# Tuning an antibody against the acetolactate synthase small subunit

The target is the acetolactate synthase small subunit from Gammaproteobacteria, possibly a single domain of it: MLSGKIMLVKIQASGYGRDEVKRNTEIFRGQIIDVTPSLYTVQLAGTSDKLDAFLASIRDVAKIVEVARSGVVGLSRGDKIMR

The starting binder is an antibody Fv: VH: EVQLVESGGGLVQPGGSLRLSCAASGFTFSDSYMNWVRQAPGKGLEWVGEIRNKADGGTTHYAESVKGRFTISRDDSKNSLYLQMNSLKTEDTAVYYCARARIFYIEGILIRRPLYPWGQGTTVTVSS VL: DIVMTQTPLSLSVTPGQPASISCKSSQSLLPHPRLTALNWVLQKPGQSPQRLIYEASLRFSGVPDRFSGSGSGTDFTLKISRVEAEDVGVYYCMQSFNLYTFGQGTKLEIK

Folding the sequences together gives this model.
């Protein structure tokens, strides 16, 4: 079963924490979709495990201000076609 | 502000024992991997060992040069890291630093960030 | 065990001139395709080590832009475009792929 969600997360960070948020967004293949002097808004798509791992990766160096997640969408793996 | 402070260094005879302490503040100690690194007089930095956080099993790993003689432990309720050094040799003479490793996982793979912060060091001298 | 080899071990530089330090690892330092586990650390005289560069090329906040890192896989370089008096110290490469291992260090002096 292949499944995924979209998450938007607003993250408050400064100094090195801000650099780490930007770098970890790139590592997880997310996108920074909004920027202010103190905030990044990150868009990240993937499984709940990927989204949770991203949040865990920055929790020590940044404040997670707001989180929104879509519902789950899923498709079967490989050549199997689901009806 | 993140900070580490080492203590417990001193003069000890070969074959003796000594216990070092490292007090942590400004970060969630219980989530961190903690490390000891040493530096002999006039020499480079040498990694000594690591202890994982409790969530990852609290396991320890050591450099071959100290394995079987040194033991790393932690007390998360006191935000403290310890190094028990036994059967000390003159080549163990060094400044001992504690250092924090931040870690995270991506695709189930453990990633270690560079050691930060470092303490100021505590000096161990092993001499007759 | 990962072996880190630095060259040169000592470097004497006229102020304002460039410096270059090489670091080689005994194996590739890619724990993930987009993450290189090679770091640079500076120890100034009488001080604790301080972080300079992570992921081969990324400067920590507060590190002057005259410092640059490059390389991938097993071969890495730290460059200082114009050496200043405050750059004196010992530079270490440090792998973080599996535990931590330091190179031997490169002592930078002003001549």
């Amino acid at each position: 079963m292949l499944s995924g969600k979209i998450m938007l997360v607003k993250i408050q960070a400064s100094g090195y924490g801000r650099d780490e948020v930007k770098r970890n967004t790139e590592i997880f293949r997310g996108q920074i979709i909004d920027v202010t002097p103190s905030l990044y808004t990150v868009q990240l798509a993937g499984t709940s495990d990927k989204l949770d791992a991203f949040l865990a990766s920055i929790r020590d160096v940044a404040k997670i201000v707001e989180v929104a997640r879509s519902g789950v969408v899923g498709l079967s793996r490989g050549d199997k076609i689901m009806r | 502000e993140v900070q580490l402070v080492e203590s417990g260094g001193g003069l000890v005879q070969p074959g003796g024992s000594l216990r070092l302490s490292c007090a942590a503040s400004g970060f969630t100690f219980s989530d961190s991997y903690m490390n000891w690194v040493r530096q002999a007089p006039g020499k480079g930095l040498e990694w000594v060992g690591e202890i994982r956080n409790k969530a990852d099993g609290g396991t320890t790993h050591y450099a071959e040069s100290v394995k079987g003689r040194f033991t790393i432990s932690r007390d998360d309720s006191k935000n403290s890291l310890y190094l028990q050094m036994n059967s000390l040799k003159t080549e163990d003479t060094a400044v001992y630093y504690c250092a924090r490793a931040r870690i995270f996982y991506i695709e189930g793979i453990l990633i270690r960030r560079p050691l930060y912060p470092w303490g100021q060091g505590t000096t161990v001298t092993v001499s007759s | 065990d990962i072996v880190m080899t630095q060259t040169p071990l000592s470097l004497s530089v006229t102020p304002g001139q460039p410096a270059s330090i090489s670091c080689k690892s005994s194996q590739s330092l890619l724990p993930h395709p987009r993450l290189t586990a090679l770091n640079w650390v500076l120890q100034k005289p009488g001080q604790s080590p301080q972080r300079l560069i992570y992921e081969a090329s990324l400067r920590f906040s507060g590190v002057p832009d005259r410092f640059s890192g490059s390389g991938s896989g097993t071969d890495f370089t730290l460059k200082i475009s114009r050496v200043e008096a405050e750059d004196v110290g010992v530079y270490y490469c440090m792998q973080s792929f599996n535990l931590y291992t330091f190179g031997q260090g490169t002592k930078l002096e002003i001549k």

The site is mostly helical. Target Ile27 and Phe28 form a hydrophobic patch, accompanied by aromatic Tyr16, acidic Asp19 and Glu20, and basic Arg23. Loops contribute Arg29, Arg59, Asp60 and Val61.

Binder residues are marked HC (heavy chain) or LC (light chain) and numbered sequentially along each chain; unmarked residues belong to the target. All structures here are predicted, and the binding outcomes are computed from them rather than measured. Each variant is built on and compared with the reference, the best design so far.

## 1. HC Asp31→Tyr

Q: HC Asp31, in CDR-H1, sits near the similarly charged Asp60. What does tyrosine do here?

A: It is expected to enhance affinity, and becomes the reference. The ring rests against Arg59 and Asp60, while HC Phe104 picks up Asn24. Packing probably replaces charge repulsion.

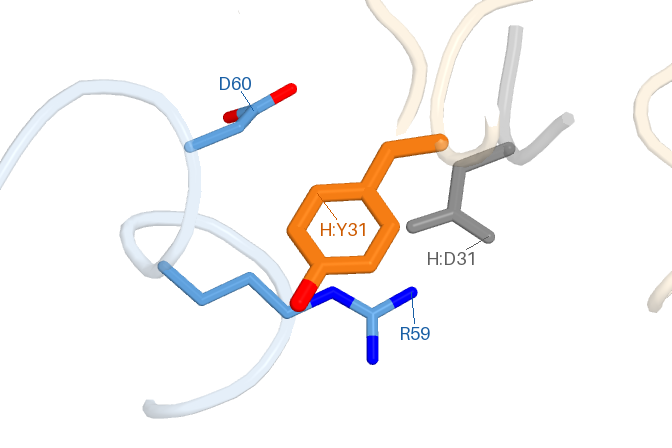
HC Asp31→Tyr beside Arg59 and Asp60, with the old side chain gray, the new one orange and target residues blue. Here and below, any dashes link polar atoms that lie close in one sampled model; the text counts only contacts that most of the models share.

## 2. HC Arg102→Ser + HC Phe104→His + HC Arg113→His

Q: In CDR-H3, both arginines form salt bridges with Glu20, and HC Phe104 lies against Asn24, Phe28 and Ser57. Can smaller polar residues stand in?

A: The result is a large predicted loss, with no reliable bound structure. Giving up both charge pairing and hydrophobic packing is a plausible cause.

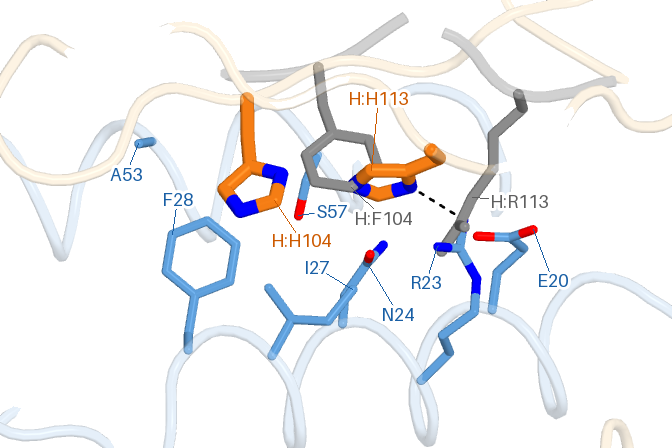
HC Phe104→His + HC Arg113→His, with Glu20, Asn24, Phe28 and Ser57.

## 3. HC Tyr31→Met + HC Phe104→Leu + HC Tyr105→Phe

Q: HC Tyr31 covers Arg59 and Asp60, HC Phe104 meets Phe28, and HC Tyr105 grazes Phe28 and Ala53. How do nonpolar replacements fare?

A: They are predicted to impair binding severely, and the antibody cannot be placed with confidence. Removing two packing rings may be responsible, though no single substitution can be blamed.

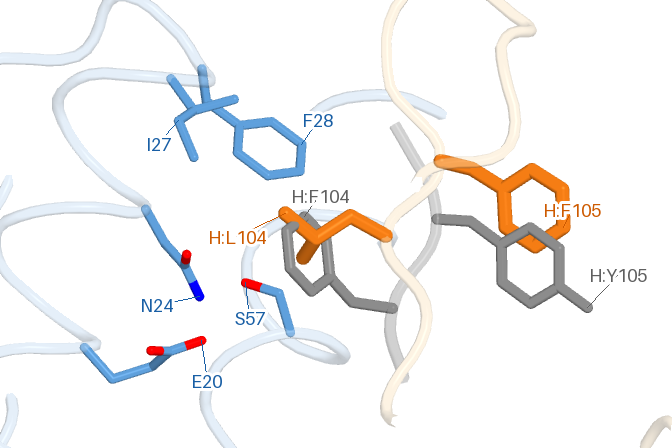
HC Phe104→Leu + HC Tyr105→Phe near Asn24, Phe28 and Ser57.

## 4. HC Tyr31→Asn + HC Ile106→Leu + HC Arg113→Tyr

Q: HC Tyr31 leans on Arg59 and Asp60, HC Ile106 covers the hydrophobic patch, and HC Arg113 bonds to Glu20 and Asn24. What if all three change?

A: The variant is predicted to bind far more weakly. Its contacts are uncertain, but tyrosine cannot supply the charge that pairs with Glu20, which may matter.

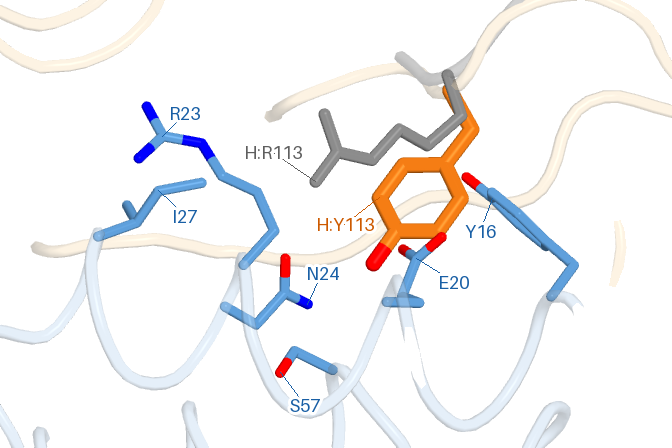
HC Arg113→Tyr near Glu20 and Asn24, overlaid on the reference pose.

## 5. HC Tyr31→Arg + LC Arg34→Phe + LC Tyr54→Phe

Q: LC Arg34, in CDR-L1, hydrogen-bonds to the Ile27 backbone, framework LC Tyr54 touches Tyr16, and HC Tyr31 meets Arg59 and Asp60. How does this combination do?

A: It is computed to be strongly unfavorable, without a dependable pose. Phenylalanine's side chain cannot keep the Ile27 hydrogen bond, and the new arginine might repel Arg59.

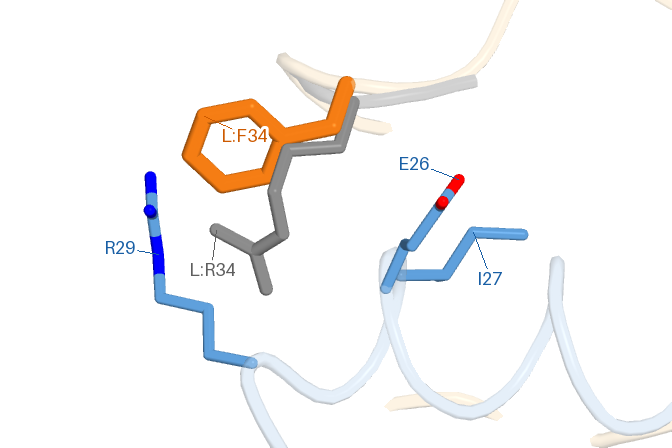
LC Arg34→Phe near Glu26, Ile27 and Arg29, overlaid on the reference pose.

## 6. HC Phe104→Asn + LC Glu55→Asp

Q: HC Phe104 contacts Asn24, Phe28 and Ser57, while LC Glu55, in CDR-L2, pairs with Arg23. What happens when both shrink?

A: The pair is expected to reduce affinity sharply, and no trustworthy complex emerges. Asparagine probably suits Phe28 poorly, and aspartate has less reach toward Arg23.

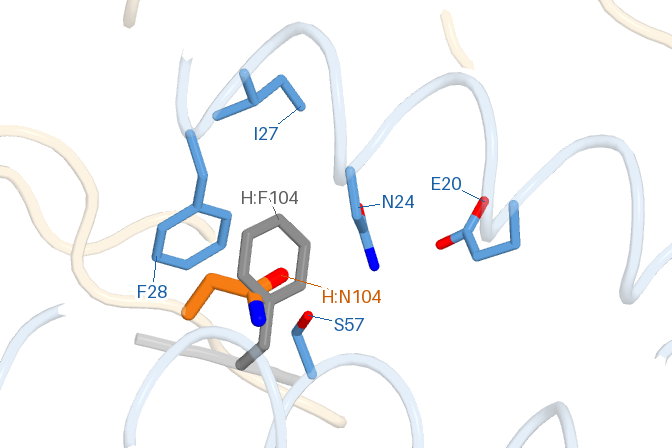
HC Phe104→Asn among Asn24, Ile27, Phe28 and Ser57.

## 7. LC Arg34→Tyr

Q: LC Arg34 bonds to the Ile27 backbone but lies against another positive residue, Arg29. What does a neutral ring change?

A: This substitution alone brings a large predicted loss and leaves the binding mode unresolved. Arginine's flexible reach to Ile27 seems to outweigh any repulsion.

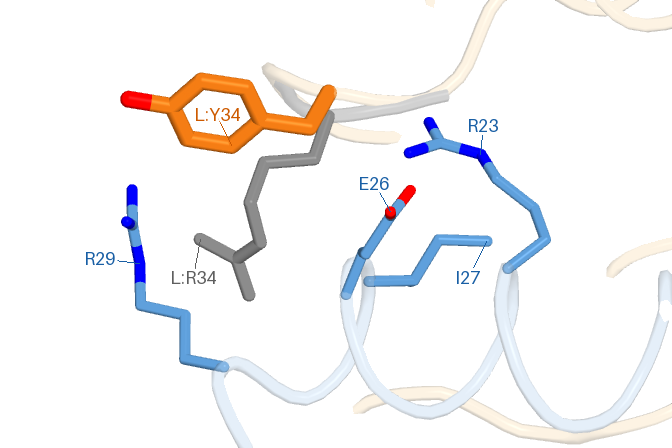
LC Arg34→Tyr with Arg23, Ile27 and Arg29, superimposed on the reference pose.

## 8. HC Ile106→Leu + LC Leu58→Tyr

Q: HC Ile106 sits on Ile27 and Phe28, and LC Leu58 on Arg23. What comes of reshaping these contacts?

A: The variant is predicted to bind more tightly, and both substitutions enter the reference. Each keeps its partners; LC Ser61 gains Tyr16, while HC Phe104 loses Asn24. Leucine may fit the patch better, or tyrosine may offer Arg23 a broader face.

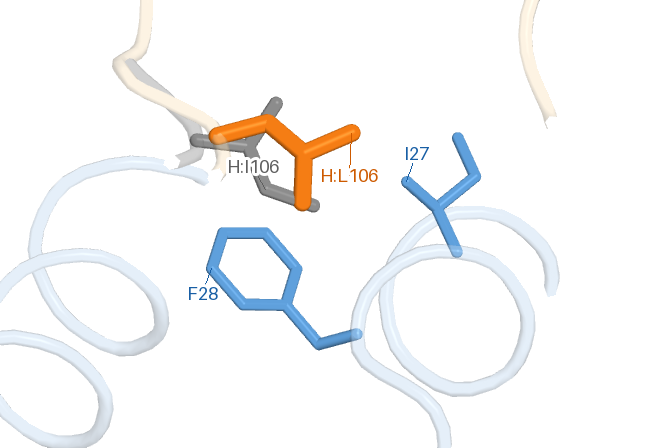
HC Ile106→Leu against Ile27 and Phe28.

## 9. HC Phe104→Val + HC Leu106→Tyr + LC Arg34→Gly

Q: HC Phe104 touches Phe28, LC Arg34 bonds to Ile27, and HC Leu106 contacts both. Can their bulk be redistributed?

A: Doing so is predicted to impair binding greatly. Valine retains Phe28 and Ser57, and tyrosine hydrogen-bonds to Arg29 and the Ile27 backbone, but glycine keeps only its backbone bond to Arg23. Some LC contacts with Tyr16 also go. The new bonds apparently cannot offset the trimmed side chains.

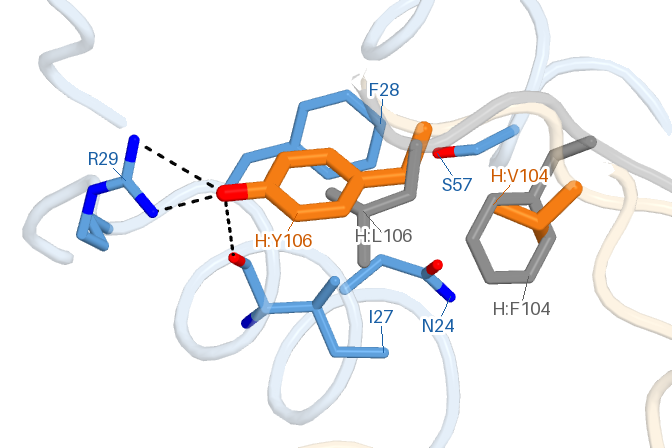
HC Phe104→Val + HC Leu106→Tyr, with Ile27, Phe28, Arg29 and Ser57.

## 10. LC Arg34→Asp

Q: LC Arg34 reaches Ile27 alongside the positive Arg29. What does reversing its charge do?

A: It is expected to reduce affinity. Aspartate forms a salt bridge with Arg29, but loses the packing there and the Ile27 hydrogen bond, which together appear to be worth more.

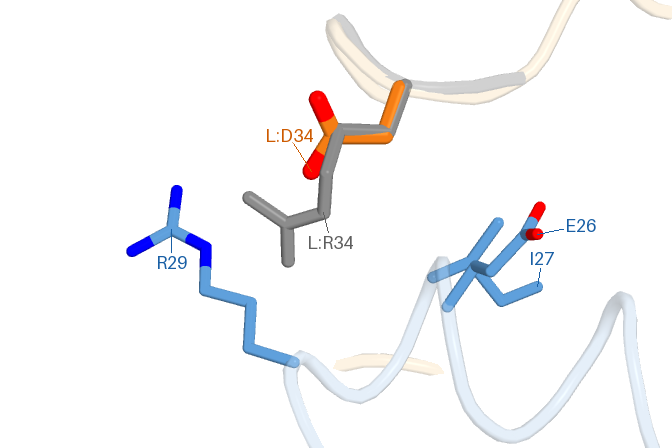
LC Arg34→Asp beside Glu26, Ile27 and Arg29.

## 11. HC Tyr31→Asp + LC Tyr58→Arg + LC Phe60→Asp

Q: These three rings rest on Asp60, Arg23 and Tyr16, respectively. How do charged residues compare?

A: They are computed to be highly unfavorable, and the pose is uncertain. Like charges facing Asp60 and Arg23 probably compound the loss of aromatic packing.

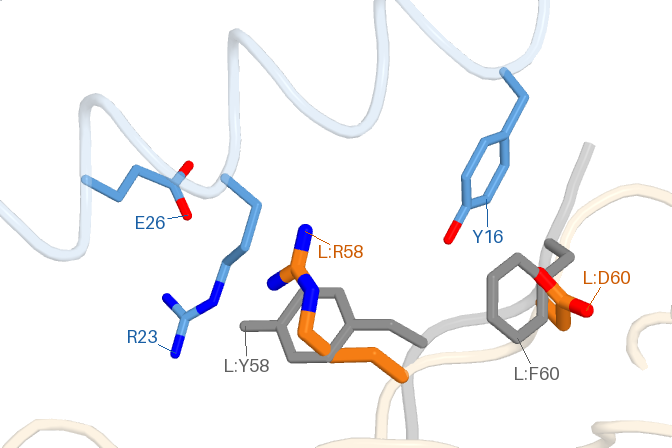
LC Tyr58→Arg + LC Phe60→Asp near Tyr16, Arg23 and Glu26.

## 12. HC Arg102→Tyr

Q: HC Arg102 pairs with Glu20, bonds to the Ser57 backbone and touches Val61. Can tyrosine fill that role?

A: The variant is predicted to bind more weakly. Tyrosine keeps the Ser57 and Val61 contacts, lies against Glu20 and Asp60, and bonds to Asn24. However, the salt bridge and several LC contacts with Tyr16 disappear, likely costing more than is gained.

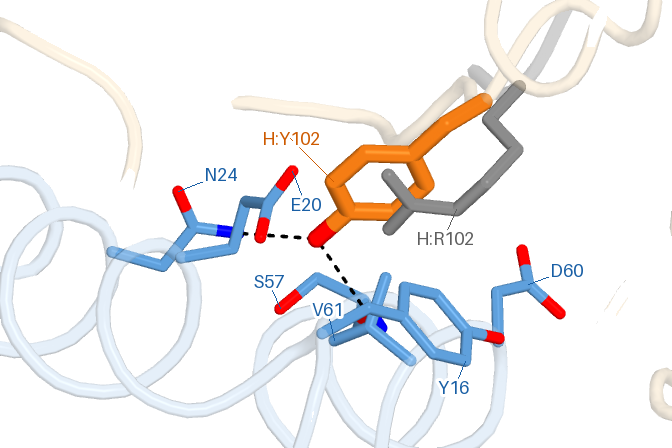
HC Arg102→Tyr among Glu20, Asn24, Ser57, Asp60 and Val61.

## 13. HC Tyr31→Ser + LC Arg34→Gln

Q: HC Tyr31 covers Arg59 and Asp60, and LC Arg34 engages Ile27 and Arg29. What about smaller, neutral residues?

A: They give a predicted loss. Serine only brushes Asp60, and glutamine hydrogen-bonds to Arg29 instead of Ile27. Either change could contribute.

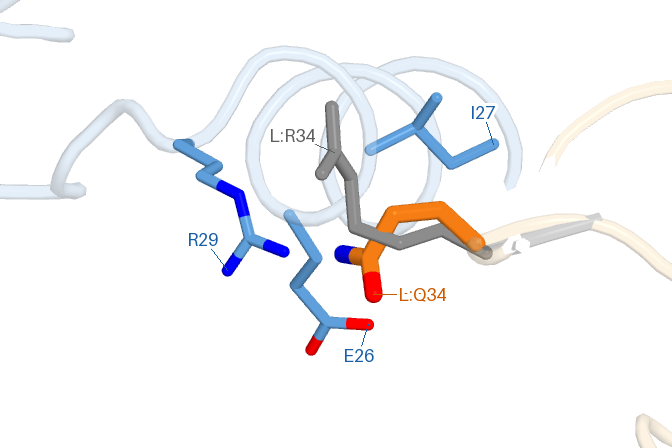
LC Arg34→Gln with Glu26, Ile27 and Arg29.

## 14. HC Tyr31→Glu + LC Glu55→Asp

Q: HC Tyr31 lies on Arg59 and Asp60, and LC Glu55 pairs with Arg23. How do these two acidic replacements fare?

A: They are expected to reduce affinity substantially. Aspartate preserves the Arg23 salt bridge, but HC Glu31 finds no stable partner, and contacts with Asn24 and Tyr16 are lost elsewhere. Trading a ring for an acid near Asp60 is a likely, though unisolated, cause.

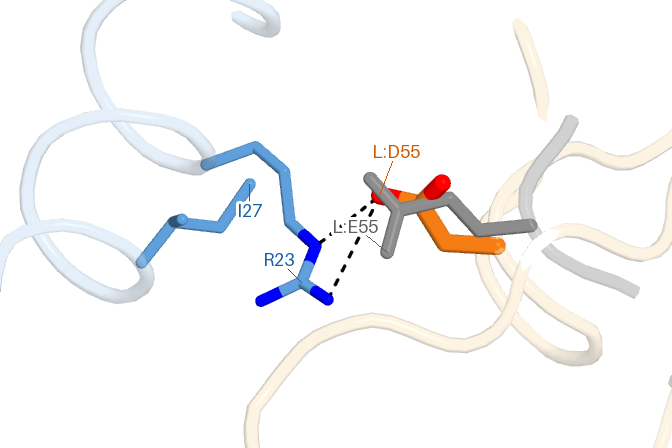
LC Glu55→Asp near Arg23 and Ile27.

## 15. LC Leu35→Val

Q: LC Leu35 only skims Ile27 in the reference. Does a shorter side chain matter?

A: Predicted binding is essentially unchanged, so the reference keeps leucine. Valine settles against Ile27 and LC Tyr54 gains Arg23, suggesting some tolerance for aliphatic shape here.

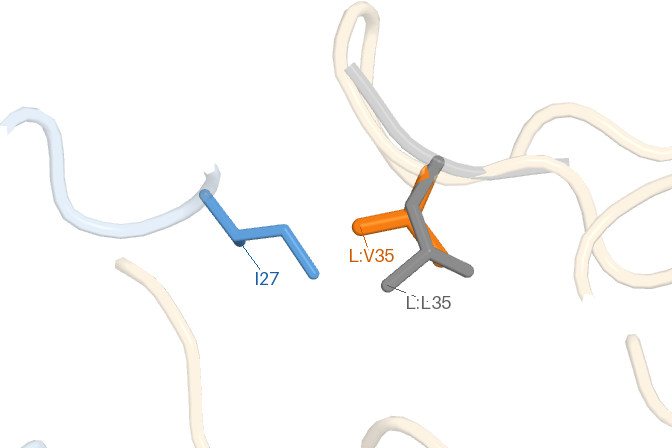
LC Leu35→Val next to Ile27.

## 16. HC Thr28→Glu + LC Phe60→Pro + LC Ser96→Asn

Q: HC Thr28 grazes Asp60, LC Phe60 lies against Tyr16, and LC Ser96 has no consistent target contact. What follows from replacing them together?

A: The combination is predicted to improve binding and becomes the reference. Proline just brushes Asp19, and the other two make no lasting contact. HC Arg102 gains packing with Tyr16, Glu20 and Asp60, while HC Arg113 loses Asn24, and LC Tyr54 and LC Ser61 leave Tyr16. The benefit may be indirect; the contacts do not clearly explain it.

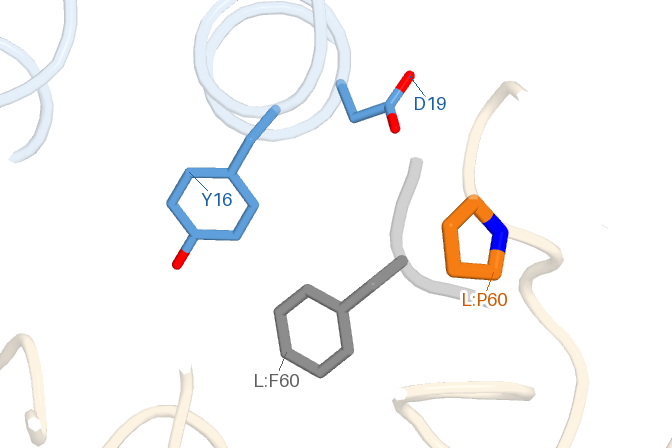
LC Phe60→Pro near Tyr16 and Asp19.

## 17. HC Tyr31→Asn + HC Arg113→Phe + LC Leu35→Ile

Q: HC Tyr31 meets Arg59 and Asp60, HC Arg113 pairs with Glu20, and LC Leu35 touches Ile27. What is the effect of this set?

A: It produces a large predicted loss. Isoleucine keeps Ile27, but asparagine scarcely reaches Asp60, and phenylalanine lies against Glu20 without balancing its charge. The two HC substitutions seem the likelier causes.

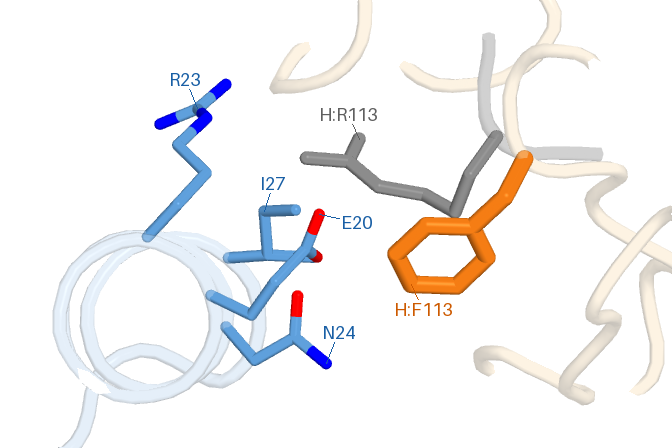
HC Arg113→Phe with Glu20, Arg23, Asn24 and Ile27.

## The resulting design

Variant 16 is the best overall: VH: EVQLVESGGGLVQPGGSLRLSCAASGFEFSYSYMNWVRQAPGKGLEWVGEIRNKADGGTTHYAESVKGRFTISRDDSKNSLYLQMNSLKTEDTAVYYCARARIFYLEGILIRRPLYPWGQGTTVTVSS VL: DIVMTQTPLSLSVTPGQPASISCKSSQSLLPHPRLTALNWVLQKPGQSPQRLIYEASYRPSGVPDRFSGSGSGTDFTLKISRVEAEDVGVYYCMQNFNLYTFGQGTKLEIK

It carries HC Thr28→Glu + HC Asp31→Tyr + HC Ile106→Leu + LC Leu58→Tyr + LC Phe60→Pro + LC Ser96→Asn. Its interface is confidently modelled, and it is predicted to bind far more tightly than the start.

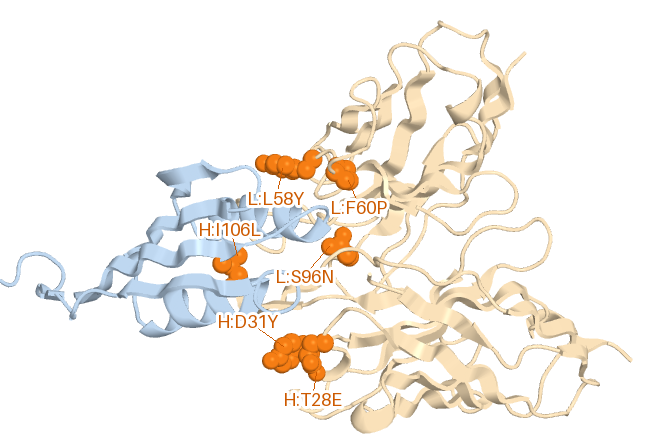
The final complex, with the target pale blue, the binder pale orange and side chains that differ from the start as orange spheres.

## What this target wants

The predictions favor a hydrophobic center supported by salt bridges. HC Phe104, HC Leu106 and leucine or valine at LC position 35 cover the Ile27 and Phe28 patch. HC Arg102 and HC Arg113 pair with Glu20, while LC Glu55 and LC Tyr58 hold Arg23. Several of these preferences rest only on combined substitutions.

Single substitutions give the clearest guidance: tyrosine at HC position 31 against Arg59 and Asp60, arginine at HC position 102 for Glu20, and arginine at LC position 34 to reach the Ile27 backbone, even with Arg29 nearby.

The predictions disfavor acids or small polar residues at HC position 31, along with variants that shrink HC Phe104, remove the positive charges facing Glu20 or replace LC Arg34.